# Designing a minibinder against a bacterial DUF2849 domain-containing protein

Target sequence: MKKILTANNLLSGKVIYLTSEKKWVENLANAVVFDKQEDSDNALTFADTQINKLQSAYLIDVVLTLDGTPMPISNQELIRAAGPTNYFHGKQTEKN

Starting binder sequence: PTKEEIKEELTRLFAKIMVTKSSATRMALIREWLRVGAQLPESDFDAIMRELAERAEEAQAAQ

Here is the predicted structure of the unmutated complex.
Amino acid sequence: MKKILTANNLLSGKVIYLTSEKKWVENLANAVVFDKQEDSDNALTFADTQINKLQSAYLIDVVLTLDGTPMPISNQELIRAAGPTNYFHGKQTEKN
Amino acid sequence: PTKEEIKEELTRLFAKIMVTKSSATRMALIREWLRVGAQLPESDFDAIMRELAERAEEAQAAQ
């Protein structure tokens, strides 16, 4: 099962996701997807170095949509991703 | 609606979510998915979601 790494920003409390550039973003569509446990374990180790910026970090299971967007497969994480603090709400349209 | 009818609706919504390219449309489908799934116990909803996700994963791996 593919995984992504999620956390909460320590100061703002917002839901964030780790990118391939080792940045934290609010947009789920930009989250790096891990296929191998070695890579997801390394991402967890990286997140441990960031405890002064994060509230808690953990891996969640996702499935990729046709356009490659990760979609959480647990009810709780899907609600969390779709909530008002997450970029899914209006973010994909951009402020074009 | 019966449990089977709810499962059929969730299955149909999942298929639309997986193929939709529009962010706004996908979000609307996800919200409807969550609303329909709320009619089931959480364990039943999670089991259906996992089953559908596993089917999608197998299809993607076959590419």
């Amino acid at each position: 099962m593919k995984k992504i790494l999620t956390a909460n920003n320590l100061l703002s409390g917002k839901v964030i996701y780790l990118t391939s550039e080792k940045k934290w973003v609010e947009n789920l569509a930009n989250a790096v997807v891990f296929d191998k446990q070695e890579d997801s374990d390394n991402a967890l180790t990286f997140a441990d170095t960031q405890i002064n910026k994060l509230q808690s970090a953990y891996l969640i299971d996702v499935v990729l949509t046709l356009d490659g967007t990760p979609m959480p497969i647990s009810n709780q994480e899907l609600i969390r991703a779709a909530g008002p603090t997450n970029y899914f709400h209006g973010k994909q349209t951009e402020k074009n | 609606p019966t449990k089977e009818e709810i499962k059929e609706e969730l299955t149909r919504l999942f298929a639309k979510i997986m193929v939709t390219k529009s962010s706004a449309t996908r979000m609307a489908l996800i919200r409807e998915w969550l609303r329909v799934g709320a009619q089931l116990p959480e364990s039943d909803f999670d089991a259906i979601m996992r089953e559908l996700a596993e089917r999608a994963e197998e299809a993607q791996a076959a590419q």

Every structure and binding effect described here comes from computation, not from measurement.

## Helix 2 and the target surface it faces

Trial 1 makes the change R26S in the binder's second helix, where Arg26 lies against target Thr65 and forms a salt bridge with target Asp67. The variant is predicted to bind worse than the starting design and is dropped. It cannot be placed on the target with confidence, but serine is short and uncharged, so loss of the salt bridge is a likely cause.

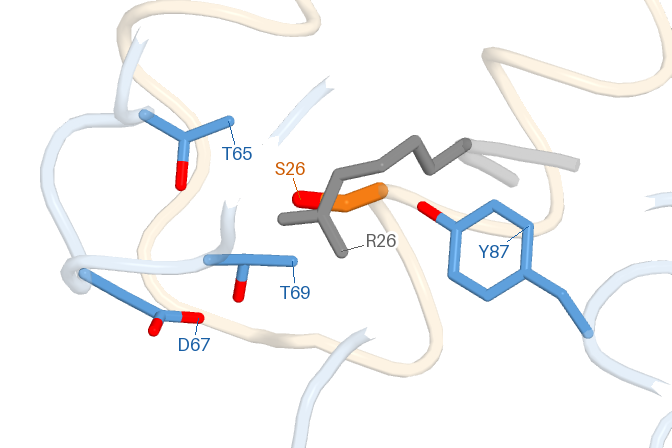
R26S beside target Thr65, Asp67, Thr69 and Tyr87, with the old side chain in gray, the new one in orange and target residues in blue. Dashes in these pictures mark polar contacts in a single prediction; only those that persist from model to model count as bonds in the text.

Trial 2 tests L34I. Binder Leu34 rests against Leu78 and Ile79 on a target helix. By the score, the variant is level with the starting design, so leucine stays. Isoleucine reaches the same residues, although binder Met49 loses touch with target Ser74. This hydrophobic patch seems to accept either branching pattern.

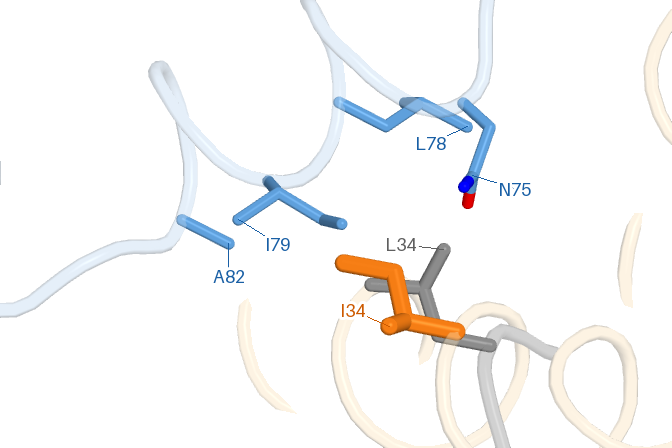
L34I with target Asn75, Leu78, Ile79 and Ala82.

## Helices 3 and 1 along the target's strands and loops

Trial 3 introduces E54Q in helix 3, where binder Glu54 has no lasting contact with the target. Predicted binding is essentially unchanged, and the change is not kept. Glutamine finds no steady partner either, which probably explains why removing the charge matters so little.

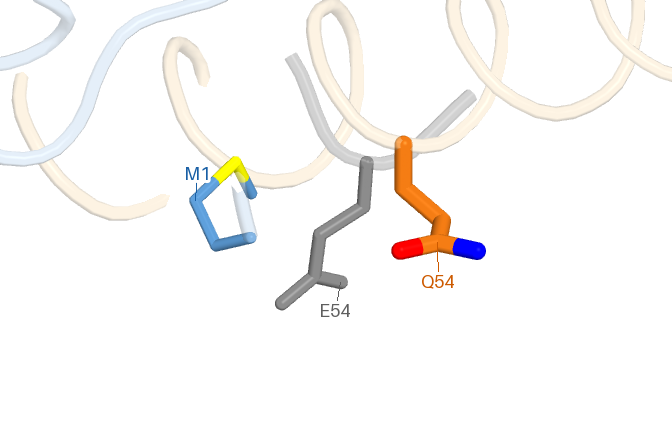
E54Q with target Met1.

In trial 4, M49N replaces a binder methionine that touches target Ile73, Ser74 and Leu78. The variant scores about the same as the starting design and is set aside. Asn49 gives up that packing for a hydrogen bond to the backbone of target Ile73, while binder Ile30 loses contact with target Leu78. The polar gain may roughly offset the hydrophobic loss.

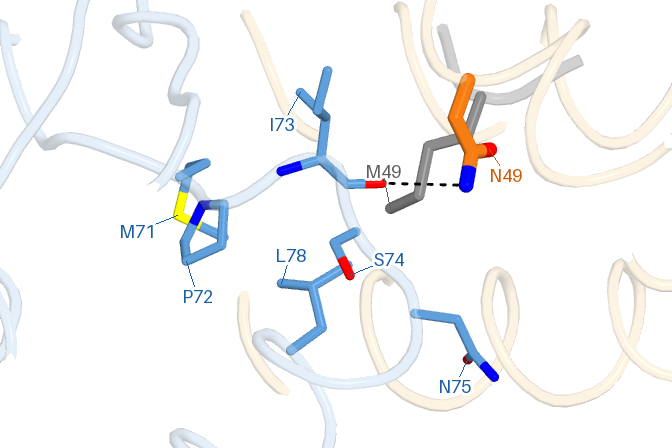
M49N among target Met71, Pro72, Ile73, Ser74, Asn75 and Leu78.

Trial 5 makes F14V in helix 1, where binder Phe14 only grazes target Val63. The result is inferior by the score, and phenylalanine stays. No reliable bound arrangement emerges, and so faint a contact hardly explains the loss. The ring may support the binder's own fold, or the β-branched valine may suit the helix poorly.

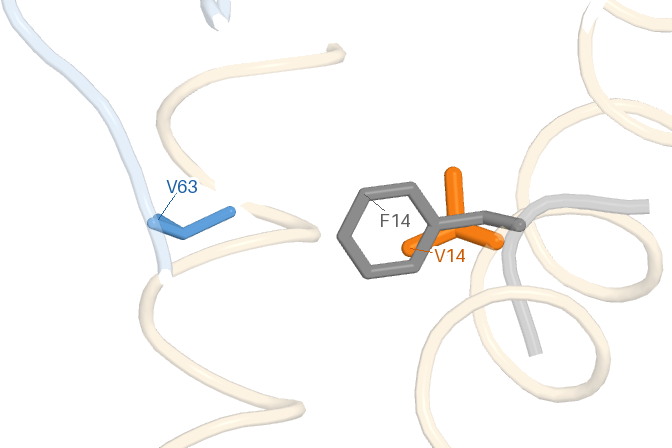
F14V with target Val63.

Trial 6 tests M49Q, again replacing the binder methionine that lies against target Ile73, Ser74 and Leu78. This variant is predicted to bind better and becomes the best design so far. Gln49 hydrogen-bonds to the backbone of target Ile73 and makes close contact with both Ile73 and Asn75. Further hydrogen bonds appear from binder Arg26 to target Thr65, and from binder Trp33 and Asp46 to target Asn75. Being one methylene longer than asparagine, glutamine may be able to supply the amide while retaining some packing.

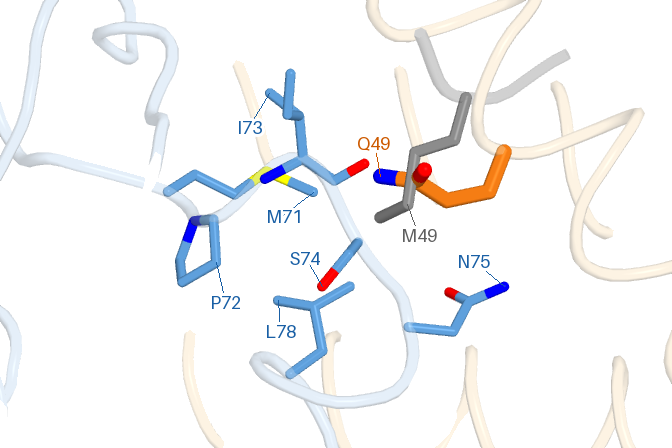
M49Q among target Met71, Pro72, Ile73, Ser74, Asn75 and Leu78.

## The binder's N-terminus and the middle of helix 2

Trial 7 adds E4R to the design carrying M49Q. Binder Glu4, early in helix 1, makes no persistent contact with the target. The variant is superior by the score, so E4R is carried forward. Arg4 has no steady target partner either, leaving the gain unexplained by contacts. An effect of overall charge is one possibility.

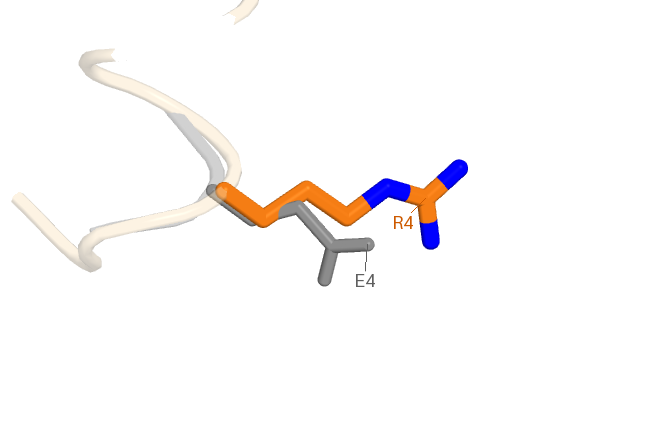
E4R, with no target residue near enough to be drawn.

Trial 8 makes W33I in helix 2, where binder Trp33 now hydrogen-bonds to target Asn75. Predicted binding is far better, and the best design so far now carries E4R, W33I and M49Q. Ile33 itself only brushes target Leu78, but contacts shift around it. Binder Phe45 gains packing with target Leu78 and loses a backbone hydrogen bond to target Asn75, binder Glu42 comes against Asn75, and binder Arg26 leaves target Thr65 for Thr69. Removing the bulky indole may let the helices settle more favorably on the target.

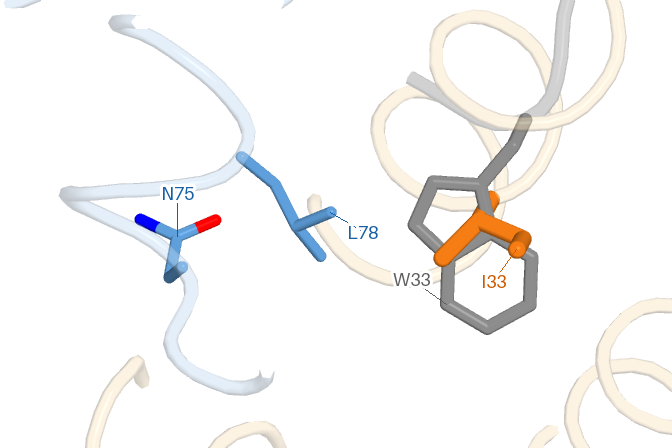
W33I with target Asn75 and Leu78.

## Helix 1 at the target's strand edge

Trial 9 introduces M18Q. Binder Met18 lies across target Val63 and Thr65, and its backbone hydrogen-bonds to that of target Leu66. The variant is predicted to bind far worse than the best design so far and is discarded. Its position on the target is uncertain. Glutamine could in principle make the same backbone bond, so the likelier problem is a polar amide where the target strand favors a hydrophobic side chain.

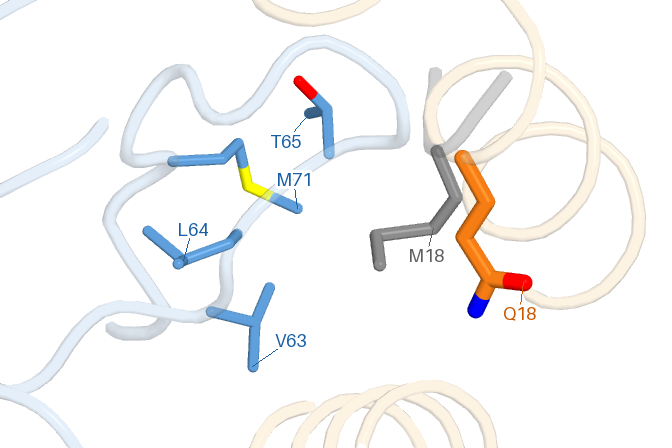
M18Q overlaid on the earlier design's pose, with target Val63, Leu64, Thr65 and Met71.

## Helix 3 around target Ile73 and Asn75

Trial 10 tests E42D, shortening the binder glutamate that leans on target Asn75. By the score this is inferior, and Glu42 remains. Asp42 forms a hydrogen bond to Asn75 in place of the packing contact. Since the charge is the same, the extra reach and contact surface of glutamate seem to be worth more than the new bond.

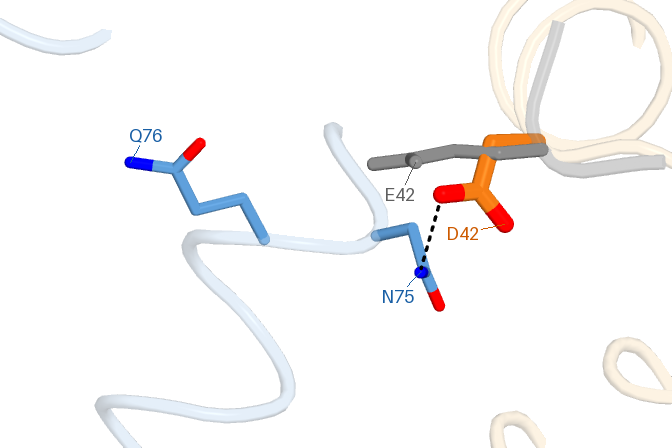
E42D with target Asn75 and Gln76.

In trial 11 the change is D46Y. Binder Asp46 touches target Ser74 and hydrogen-bonds to the backbone of target Asn75. Predicted binding is much worse, so the change is rejected. No dependable model of the complex results. A small carboxylate is well suited to accepting a bond from a backbone NH, and a large tyrosine ring probably cannot fit the same geometry.

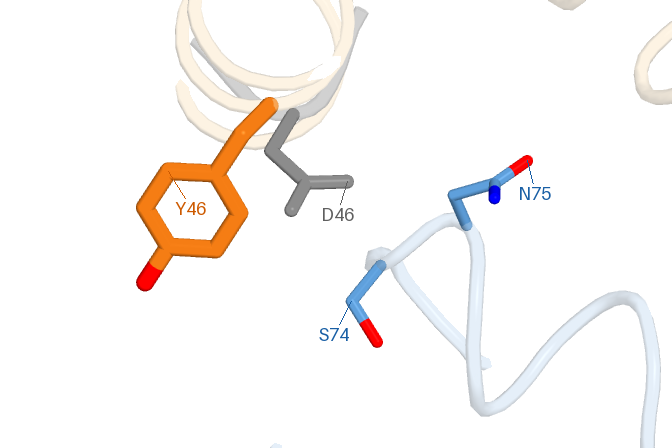
D46Y overlaid on the earlier design's pose, with target Ser74 and Asn75.

Trial 12 makes A53M where binder Ala53 sits against target Ile73. The variant is far inferior by the score and is not kept. Met53 still touches Ile73, binder Gln49 gains hydrogen bonds to the backbone of target Pro72 and Ile73, and binder Asp46 gains packing with target Asn75. However, binder Met18, Glu42 and Phe45 lose their packing with target Val63, Asn75 and Leu78, respectively. The larger side chain may act as a wedge, shifting the binder at the expense of contacts farther away.

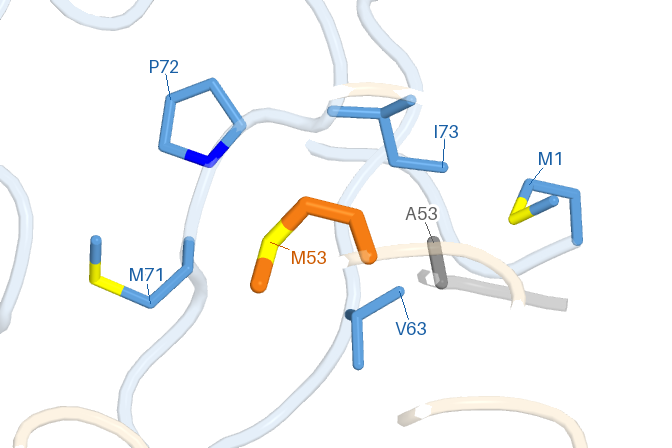
A53M with target Met1, Val63, Met71, Pro72 and Ile73.

Trial 13 introduces Q49D. In the best design so far, binder Gln49 rests against target Ile73 without its earlier hydrogen bond. The variant is predicted to bind far worse, and glutamine stays. There is no trustworthy placement from which to read new contacts. A plausible cause is the cost of partly burying a charge beside the target's hydrophobic Ile73 and Leu78, since the similarly sized but neutral asparagine is tolerated in the starting design.

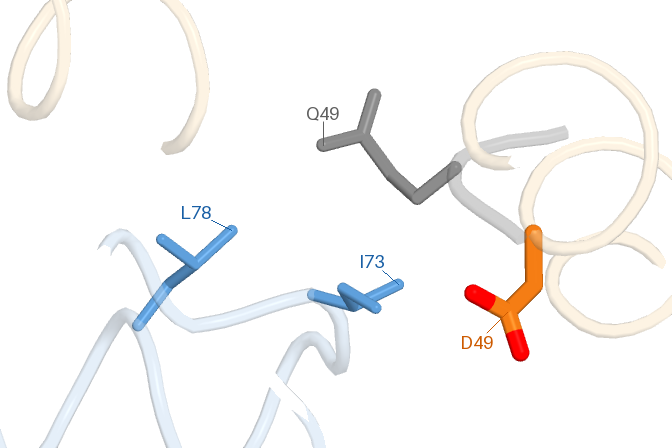
Q49D overlaid on the earlier design's pose, with target Ile73 and Leu78.

Trial 14 tests F45Y, adding a hydroxyl to the binder ring that contacts target Asn75 and Leu78. The score puts it far below the best design so far, and it is dropped. Tyr45 keeps Asn75 but loses Leu78. Binder Glu42 gains a hydrogen bond to target Asn75 and contact with Gln76, while binder Arg31 loses its hydrogen bond to the backbone of target Ala82. The hydroxyl probably fits poorly in this nonpolar spot and displaces the ring.

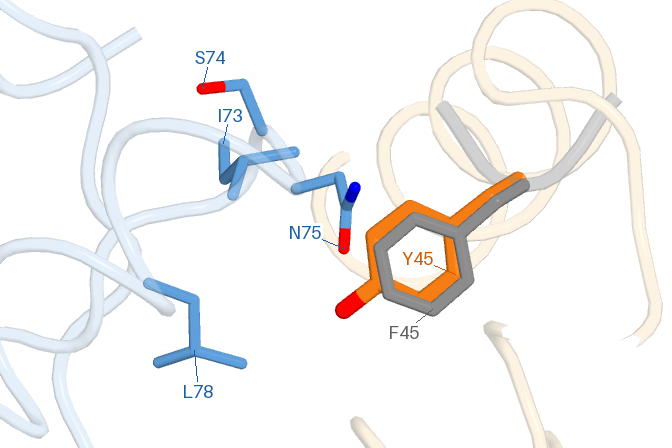
F45Y with target Ile73, Ser74, Asn75 and Leu78.

In trial 15, Q49M restores the original residue where binder Gln49 meets target Ile73. The two designs are predicted to bind about equally, so Gln49 is retained. Methionine also lies against Ile73, and new contacts join binder Arg50 to target Ile73 and binder Ala53 to target Met1. Glutamine's advantage in trial 6 thus appears to depend on the surrounding sequence, perhaps because its backbone hydrogen bond is absent after the later changes.

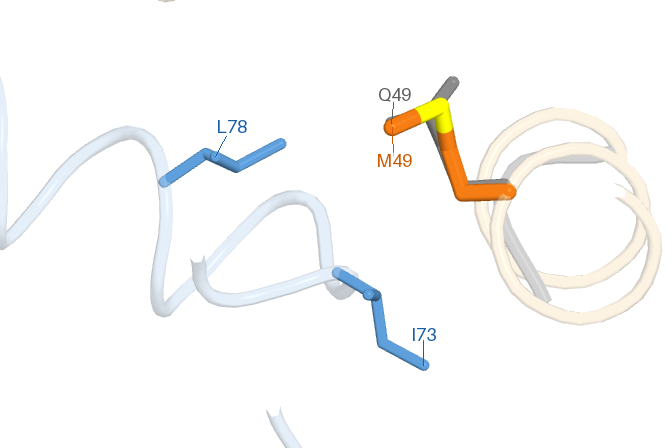
Q49M with target Ile73 and Leu78.

Trial 16 makes Q49K at the same binder glutamine, next to target Ile73. This variant is much inferior by the score and is set aside. Its bound arrangement cannot be modelled with confidence. Lysine is long and flexible like methionine, so its charge is the likelier cause. Together with Q49D, it suggests that this site disfavors charge of either sign.

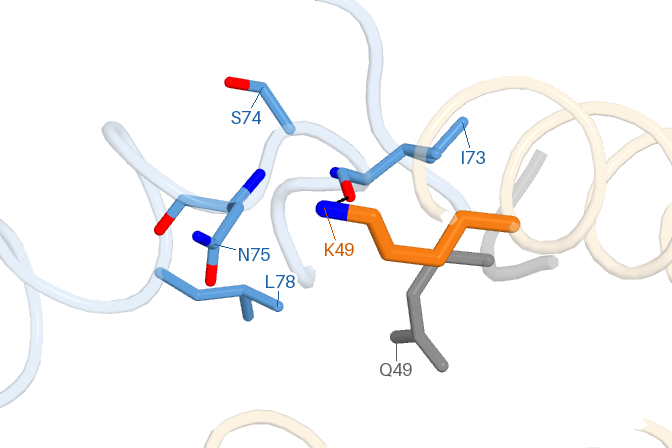
Q49K with target Ile73, Ser74, Asn75 and Leu78.

## The loop after helix 1 and the face of helix 3

Trial 17 introduces K21R in a binder loop, where Lys21 makes only glancing contact with target Asp67. The score shows no real difference, and lysine stays. Arginine touches Asp67 just as lightly, so exchanging one positive side chain for another probably alters little at this edge.

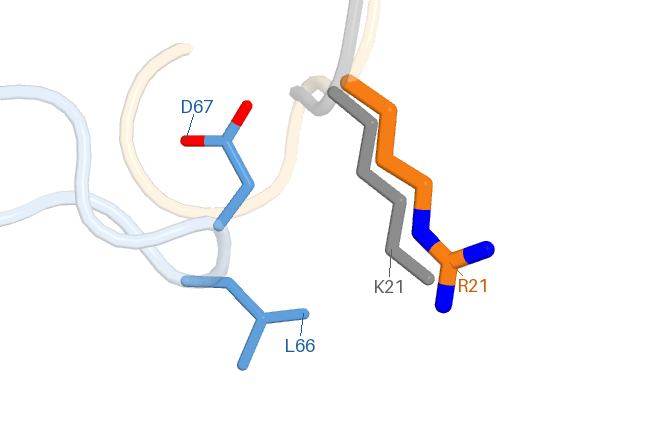
K21R with target Leu66 and Asp67.

Trial 18 tests A53Q, replacing the binder methyl group that rests on target Ile73. The variant is predicted to bind far worse and is discarded. No clear binding mode emerges. Polar glutamine and nonpolar methionine both fare badly here, which points to limited space as the likely constraint.

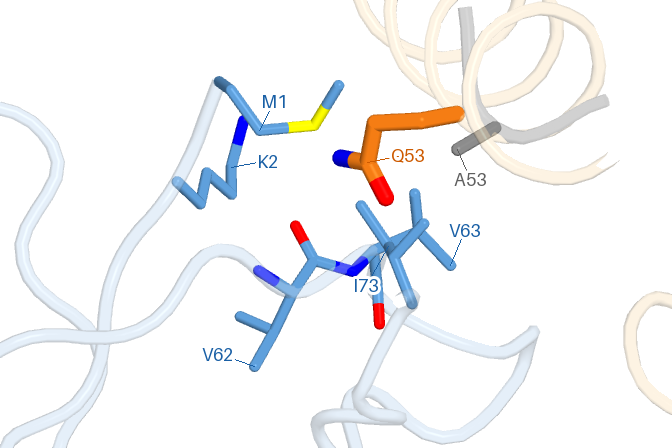
A53Q overlaid on the earlier design's pose, with target Met1, Lys2, Val62, Val63 and Ile73.

## The interface as a whole

The best design overall comes from trial 8 and carries E4R, W33I and M49Q. It is predicted to bind far better than the starting design, and its interface is modelled with confidence.

Final binder sequence: PTKREIKEELTRLFAKIMVTKSSATRMALIREILRVGAQLPESDFDAIQRELAERAEEAQAAQ

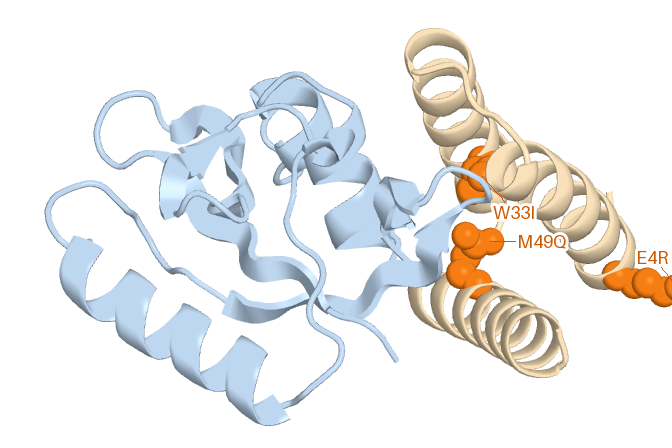
The final complex, with the target in pale blue, the binder in pale orange and the side chains changed by E4R, W33I and M49Q as orange spheres.

The predictions favor a binder that covers two largely hydrophobic areas. Binder Phe14, Ile17 and Met18 meet the target's strands around Val63, Thr65 and Met71, while binder Met27, Ile30, Leu34 and Phe45 meet the target's helix around Leu78, Ile79 and Ala82. Among the binder residues tested, phenylalanine is preferred at 14 and 45 and methionine at 18, and either leucine or isoleucine serves at 34. The favored polar residues are binder Arg26 for its salt bridge to target Asp67, binder Asp46 for its bond to the backbone of target Asn75, and binder Glu42 for its reach to that same asparagine.

Facing target Ile73, the predictions favor a small residue at binder position 53 and an uncharged one, such as glutamine or methionine, at 49. They also prefer isoleucine to tryptophan at 33 and, for unclear reasons, arginine to glutamate at 4. They argue against bulk at 46 or 53, charge at 49, added polarity at 18 or 45, and shorter side chains at 14, 26 or 42.